Nanobody substitutions against a bacterial NIPSNAP domain-containing protein

Target sequence: MKAKVVEKVKFAPGKWKEAGALMKNFMEMAQKQGFPPVKIYGFISGGDVVQTLNFVTDWDSLGNMETVMDKMFSDPRMLEMMEKWSNVVESHEVSILKELSPEELGM

Starting nanobody (VHH) sequence: QVQLQESGGGLVEAGGSLRLSCLGSGLFTSERHQGWFRQAPGKEREFVASIQKYGAGENYADSVKGRFTISRDNAKNTVYLQMSSLKPEDTAVYYCAGINSDFKFVWGQGTQVTVSS

This is the structural model for those sequences.
């Protein structure tokens, strides 16, 4: 089953430099662990357009996603990085989405 | 709701030992990647030790290697930090932290460890 992961991150004011350095490290780790390409979206309108980004990855299977994410989150550096991250973001929401067909909805 | 709860802190003489416990509940199971951080008064919080998901490995800060041991009891959904050869500089609030089944980072409330000289 395919999955789309959307991570919505609102950054704390005045923390852009530290946040940027952490994001670079997260992205490098993700690439090494076999994440699909990460797409980054800002808001043009709606929602909170100030200091909020969406990081999106598309996975061919839920099982592969779980395997790759478990490996990344098991890296010895991850807890320390997440502690630092908690100080530079106001919120970090993770959504795992399944694409539905019209037929699955009875349409 | 509290997903991680620390216990086992207290006052101990230098050279002594303590065992901290971190009980997981709700979305948090002991098989997740988790660890311990500490924060002394007036200092930044620092990493102490971690244990990988499924017990695949352990990591320690240089300042505690050889003195502290992290372990897991999956049946009790609990991670332990065995602290030995304690020094006054180990005095801090100790926090359990980890990554839950929703891939979110969570903290416990902390437990005080005081090492008297």
């Amino acid at each position: 089953m395919k999955a789309k992961v959307v991570e919505k991150v609102k950054f704390a004011p005045g923390k852009w430099k530290e946040a940027g350095a952490l994001m670079k490290n997260f992205m490098e780790m993700a690439q090494k662990q076999g994440f699909p390409p990460v797409k980054i979206y800002g808001f043009i309108s709606g929602g909170d357009v100030v200091q909020t980004l969406n990081f999106v990855t598309d996975w061919d299977s839920l099982g592969n996603m779980e395997t790759v994410m478990d490996k990344m989150f098991s890296d010895p550096r991850m807890l320390e990085m997440m502690e630092k991250w908690s100080n530079v973001v106001e919120s970090h929401e993770v959504s795992i989405l399944k694409e539905l067909s019209p037929e699955e909805l009875g349409m | 709701q509290v997903q991680l709860q620390e216990s086992g802190g207290g006052l101990v003489e230098a050279g002594g030992s303590l065992r901290l416990s971190c009980l997981g509940s709700g979305l948090f199971t002991s098989e997740r990647h988790q660890g311990w951080f500490r924060q002394a008064p007036g200092k930044e919080r620092e990493f102490v030790a971690s244990i990988q998901k499924y017990g695949a490995g352990e990591n320690y800060a240089d300042s505690v290697k050889g003195r502290f041991t992290i372990s897991r009891d999956n049946a009790k959904n609990t991670v332990y930090l065995q602290m030995s050869s304690l020094k006054p500089e180990d005095t801090a609030v100790y926090y359990c932290a980890g990554i839950n089944s929703d891939f979110k980072f969570v903290w416990g409330q902390g437990t005080q460890v005081t090492v008297s000289s």

The nanobody was modelled against a largely helical stretch of the target, where hydrophobic Met69, Phe73, Leu79 and Met82 lay among acidic Asp70, Glu80 and Glu83. Its three binding loops (CDR1, CDR2 and CDR3) all made contact, as did framework residues Phe37, Arg45, Phe47 and Trp107. Numbering runs sequentially along each chain and follows no antibody scheme.

Every structure and binding outcome here was predicted, with nothing measured. A script chose substitutions in the nanobody, and each mutant was compared with the parent, the best design up to that point.

R32G/F105P replaced CDR1 Arg32, which formed a salt bridge with target Asp70, and CDR3 Phe105, which lay against target Leu79, Met82 and Glu83. Computed binding fell sharply, and the mutant could not be placed reliably. Losing the charge pair or constraining the backbone with proline could each have been responsible.

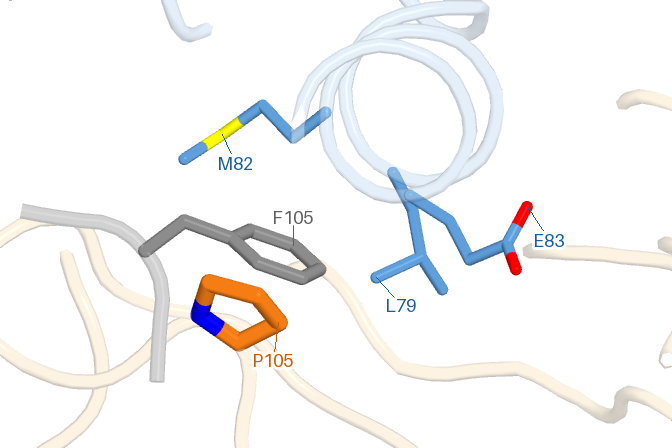
F105P beside target Leu79, Met82 and Glu83, with the old side chain gray, the new one orange and target residues blue. Each close-up shows one of several predicted models, with close polar atoms joined by dashes; the text counts only contacts that most of the models share.

F103L changed a CDR3 ring that rested on target Met69 and Phe73. The mutant scored level with the parent, which was retained. Leucine reached both residues, suggesting that an aromatic ring was not essential.

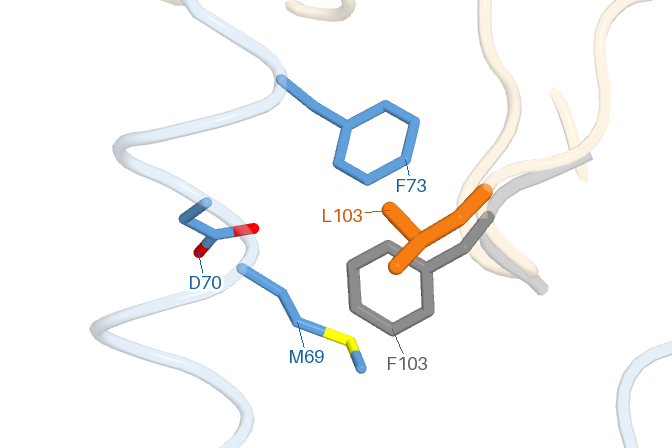
F103L with target Met69, Asp70 and Phe73.

Q34V altered a CDR1 glutamine that only grazed target Leu79. Computed binding hardly moved, and the parent stayed. Valine was just as peripheral, so its hydrophobicity probably had little to work with.

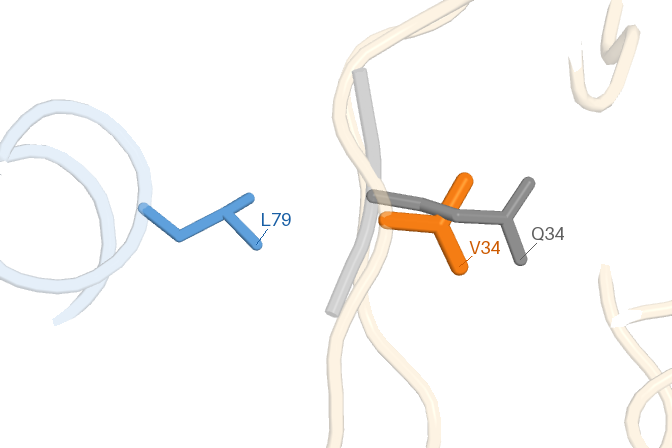
Q34V with target Leu79.

G57V/F105M paired CDR2 Gly57, which had no consistent contact, with Phe105 on target Leu79, Met82 and Glu83. The modelled interface was about as good as before, and neither substitution was kept. Val57 stayed clear of the target, while flexible, nonpolar Met105 covered the same residues as the ring.

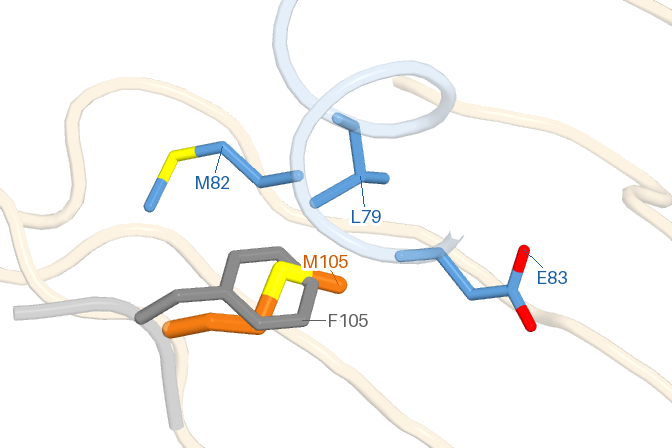
F105M with target Leu79, Met82 and Glu83.

G35P/F103N replaced Gly35, at the end of CDR1 and marginally touching target Leu79, and Phe103, on target Met69 and Phe73. The mutant scored far below the parent and had no dependable binding mode. Proline may have distorted the strand at 35, though its effect could not be separated from the asparagine's.

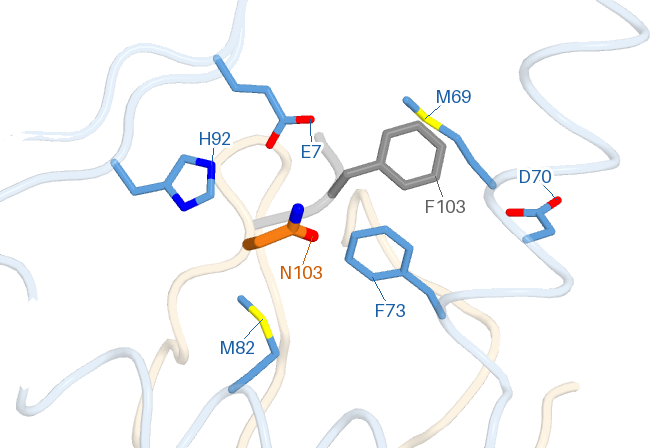
F103N laid onto the parent's pose, with target Glu7, Met69, Asp70, Phe73, Met82 and His92.

F103S changed the same ring on target Met69 and Phe73 by itself. It was expected to hurt binding. Serine kept Phe73 but lost Met69, and nanobody Lys53 lost its salt bridge to target Asp70. Serine may have been too short to offer much in exchange.

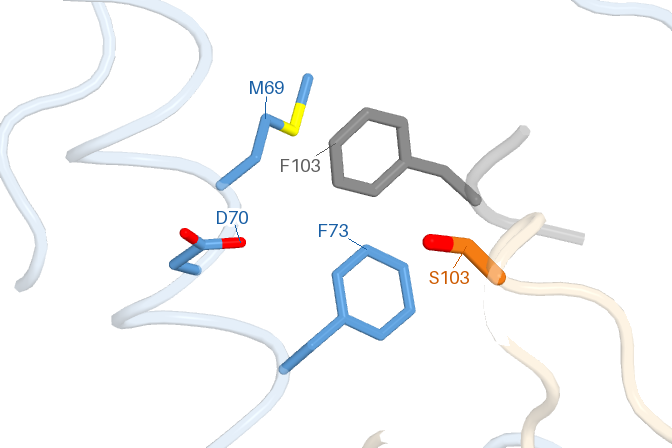
F103S with target Met69, Asp70 and Phe73.

F105I put a branched side chain where the ring met target Leu79, Met82 and Glu83. Computed binding was essentially unchanged, so the parent stood. Isoleucine missed Met82 and the nanobody's Lys53 salt bridge disappeared, but its His33 gained hydrogen bonds to the backbone of target Ser74 and Asp75, perhaps balancing the losses.

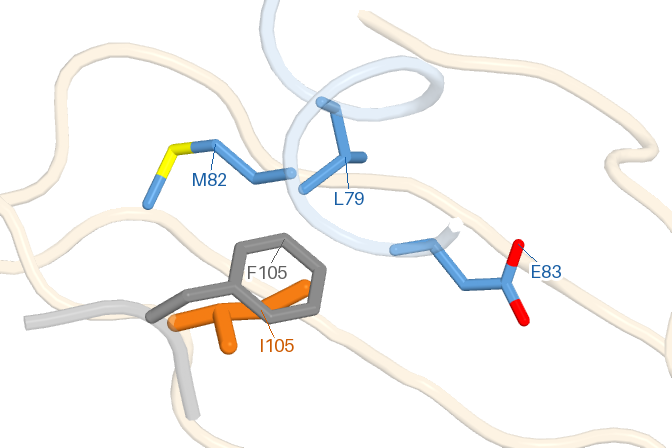
F105I with target Leu79, Met82 and Glu83.

G35I/F105Y enlarged both Gly35, at the edge of target Leu79, and Phe105, on target Leu79, Met82 and Glu83. The modelled interface deteriorated, leaving the pose uncertain. Crowding at 35 or a hydroxyl near the hydrophobic patch might explain it.

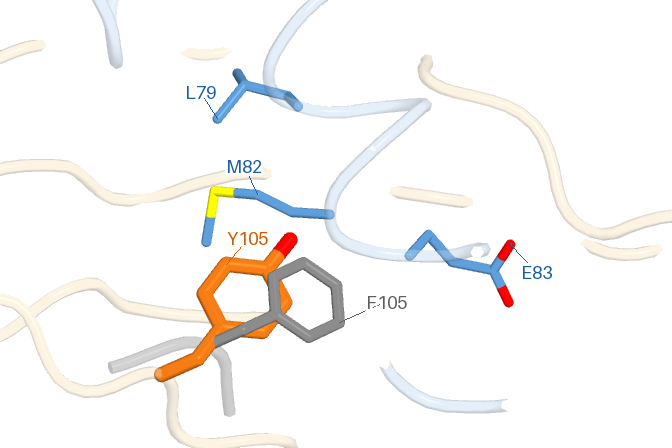
F105Y with target Leu79, Met82 and Glu83.

G35L/Q52N changed Gly35, near target Leu79, along with CDR2 Gln52, which hydrogen-bonded to the backbone of target Ser74. Computed binding dropped steeply, and no trustworthy pose emerged. Asparagine may have fallen short of that bond, but the recurring losses with Gly35 replaced also suggested little room at 35.

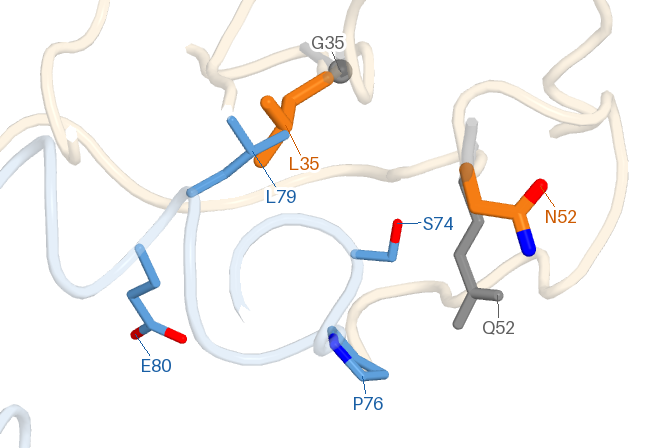
G35L/Q52N laid onto the parent's pose, with target Ser74, Pro76, Leu79 and Glu80.

S50L enlarged a CDR2 serine in faint contact with target Leu79. This mutant scored below the parent and lacked a well-defined pose. Leucine probably needed more space than the nearby helix allowed.

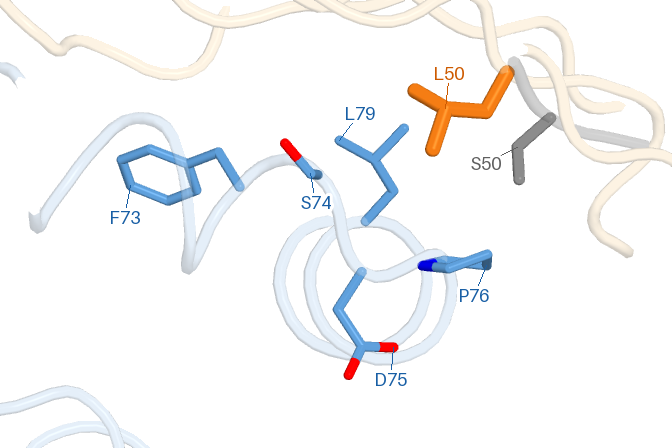
S50L with target Phe73, Ser74, Asp75, Pro76 and Leu79.

D102S removed the charge from a CDR3 aspartate that just brushed target Val94. It was expected neither to help nor to hurt, and was not adopted. Serine made equally little contact, consistent with a minor role for the position in this pose.

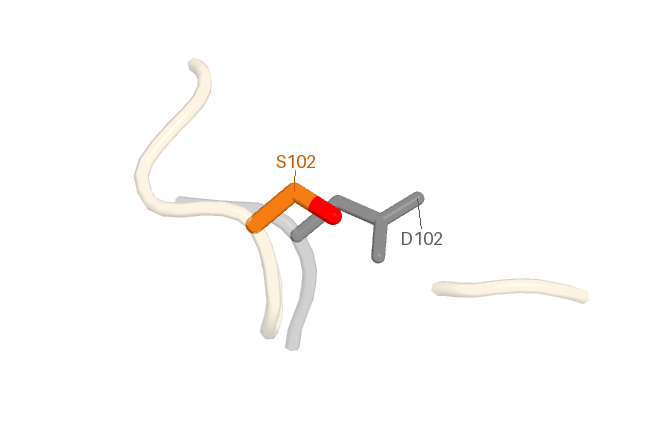
D102S, with no target residue close enough to draw.

H33F/F105L replaced CDR1 His33, hydrogen-bonded to the backbone of target Phe73, and Phe105, on target Leu79, Met82 and Glu83. The modelled interface deteriorated badly, with no convincing placement. Since similar side chains had been tolerated at 105, the bulky ring at 33 was the likelier cause, though it was not tested alone.

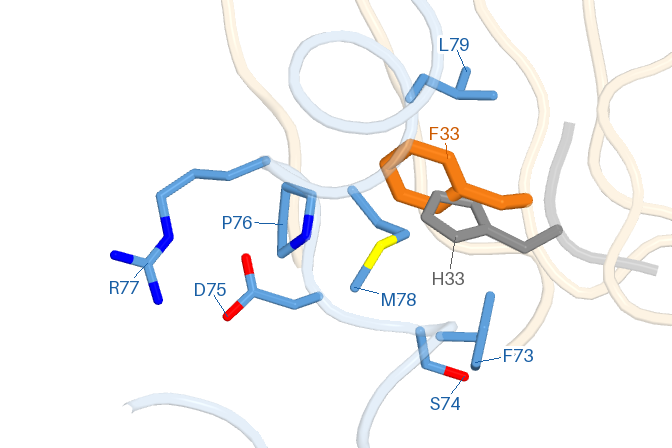
H33F with the target stretch from Phe73 to Leu79.

F103N/F105M exchanged both CDR3 rings, the first on target Met69 and Phe73, the second on target Leu79, Met82 and Glu83. Computed binding went up, and the mutant became the parent. Met105 preserved the old contacts, while Asn103 kept Phe73. The nanobody's Lys53 salt bridge was lost, but Arg32 now lay on target Phe73, Ser50 on target Leu79, and His33 bonded to the backbone of target Asp75. Shedding both rings may have let the nanobody settle differently, although neither substitution could be credited individually.

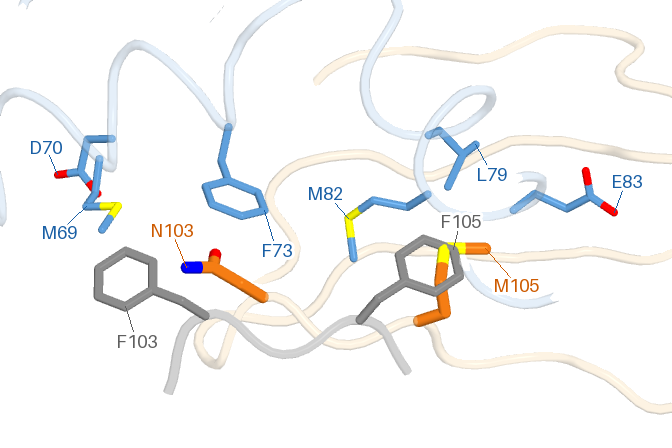
F103N/F105M with target Met69, Asp70, Phe73, Leu79, Met82 and Glu83.

I99F altered a CDR3 isoleucine now nestled against target Met78, Leu79 and Met82. The mutant scored below the new parent. Phenylalanine kept those contacts and added target Phe73, so the contacts did not explain the decline.

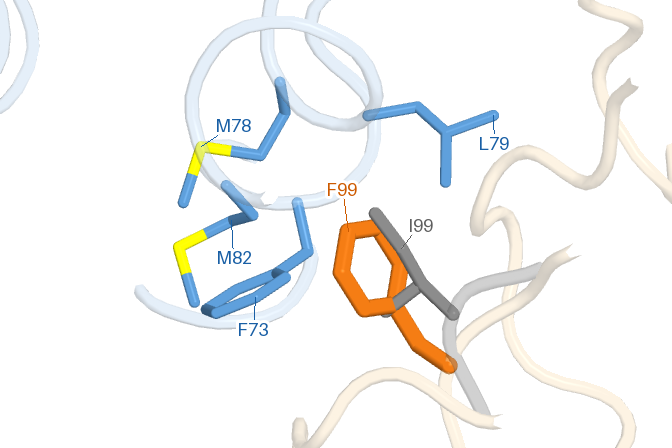
I99F with target Phe73, Met78, Leu79 and Met82.

S50T/I99M changed Ser50, on target Leu79, and Ile99, on target Met78, Leu79 and Met82. The pair was expected to hurt considerably and gave no reliable pose. Threonine's extra methyl or methionine's different shape may have upset the fit around Leu79.

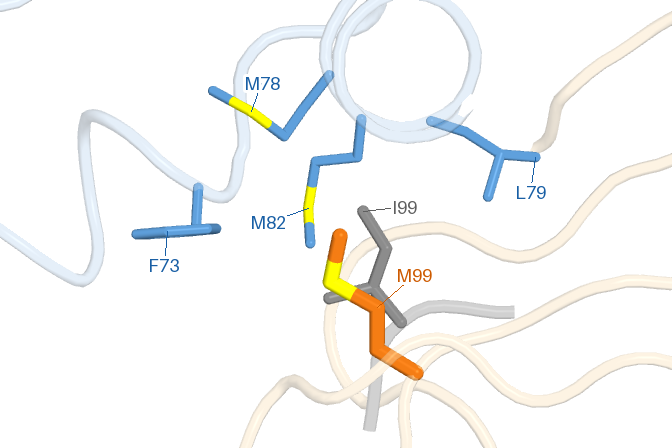
I99M laid onto the parent's pose, with target Phe73, Met78, Leu79 and Met82.

S50T/N103D again altered Ser50 on target Leu79, this time with Asn103 on target Phe73. Computed binding went down heavily, and the pose was again unresolved. The shared threonine was suspect, but a negative charge at 103 could also have been unwelcome on this acidic surface.

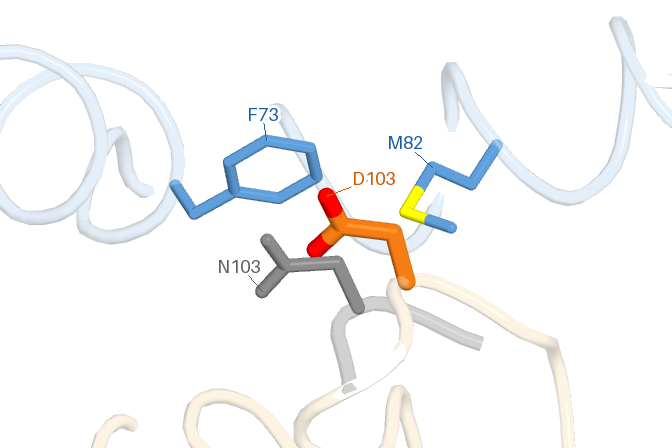
N103D laid onto the parent's pose, with target Phe73 and Met82.

K104N replaced a CDR3 lysine that scarcely reached target Met82 and His92. The modelled interface improved, and this mutant took over as parent. Asn104 hydrogen-bonded to the backbone of His92, in a target strand, where a short amide plausibly fitted better than a long, mobile lysine. Nanobody Asn103 left target Phe73, while in CDR2, Gln52 gained packing against target Ser74 and Asn59 bonded to the backbone of target Pro76.

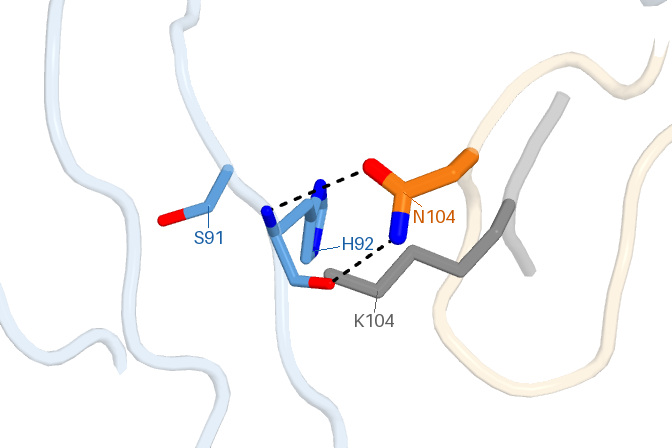
K104N with target Ser91 and His92, the earlier binder laid onto the mutant's pose.

D102N/N103S changed the two preceding residues. Asp102 now lay against target Glu93 and bonded to the backbone of target Val94, while Asn103 bonded to target Glu7 and touched target Met82, His92 and Val94. The mutant scored below the parent. Asn102 kept the backbone bond but lost Glu93, and Ser103 retained only His92. Serine's shorter reach was a plausible cause, though the substitution at 102 may have contributed.

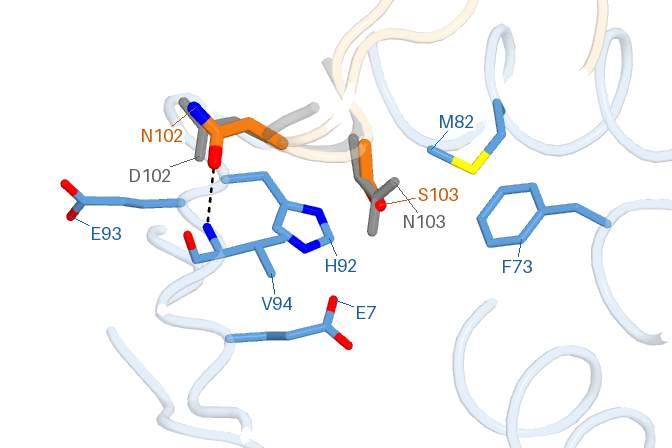
D102N/N103S with target Glu7, Phe73, Met82, His92, Glu93 and Val94.

H33L replaced the histidine that by now bonded to the backbone of target Phe73 and Asp75 and rested on target Met78. Computed binding rose, and the substitution was kept. Leu33 had no persistent target contact, and the earlier backbone bonds from nanobody Gln52 and Asn59 were lost, but Arg32 gained a salt bridge to target Glu66. The benefit was probably indirect: without a ring at 33, CDR1 and CDR2 may have been free to reseat on the helix.

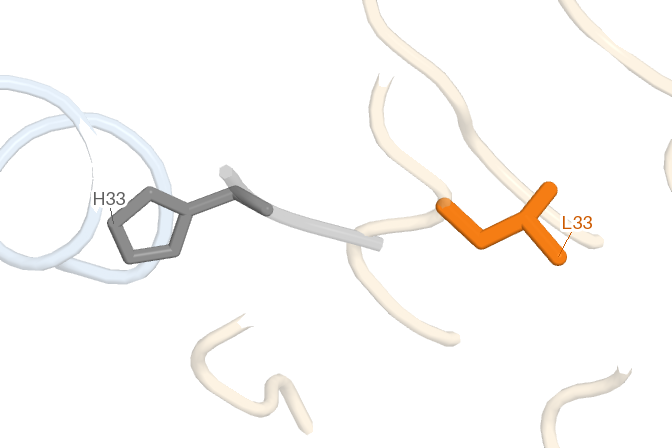
H33L with the earlier binder laid onto the mutant's pose and no target residue close enough to draw.

The best design overall was H33L/F103N/K104N/F105M, with a confidently modelled interface and computed binding far above that of the starting nanobody.

Final sequence: QVQLQESGGGLVEAGGSLRLSCLGSGLFTSERLQGWFRQAPGKEREFVASIQKYGAGENYADSVKGRFTISRDNAKNTVYLQMSSLKPEDTAVYYCAGINSDNNMVWGQGTQVTVSS

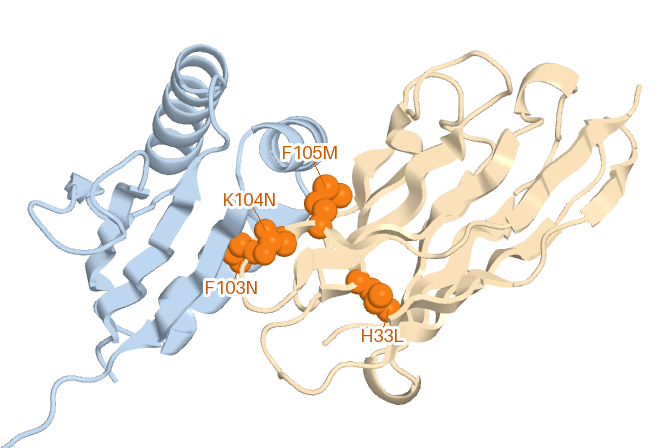
The final complex, with the target pale blue, the nanobody pale orange and the changed side chains as orange spheres.

The predictions favored a binder that covered the target's hydrophobic patch and made polar contacts on both sides of it. Target Phe73, Leu79 and Met82 were covered chiefly by nanobody Ile99 and Met105, helped by Gln34 and Phe37. Isoleucine was preferred to phenylalanine at 99, while 105 accepted several nonpolar side chains. The target's acids suited arginine, with nanobody Arg32 bridging Glu66 and Asp70, and Arg45 pairing with Glu83. Target Asp70 also took hydrogen bonds from the nanobody's Gln52 side chain and the backbone of Lys53 to Gly55. On the strand side, short polar residues were favored: nanobody Asp102 and Asn104 bonded to the backbone of target Val94 and His92, and Asn103 to target Glu7.

The predictions also favored leucine over histidine at nanobody position 33 and small residues at 35 and 50. They argued against leucine at 50, phenylalanine at 99 and serine at 103. Replacing Gly35 or Arg32, or introducing Phe33, Thr50, Asp103 or Pro105, also looked risky, although these were tried only in pairs.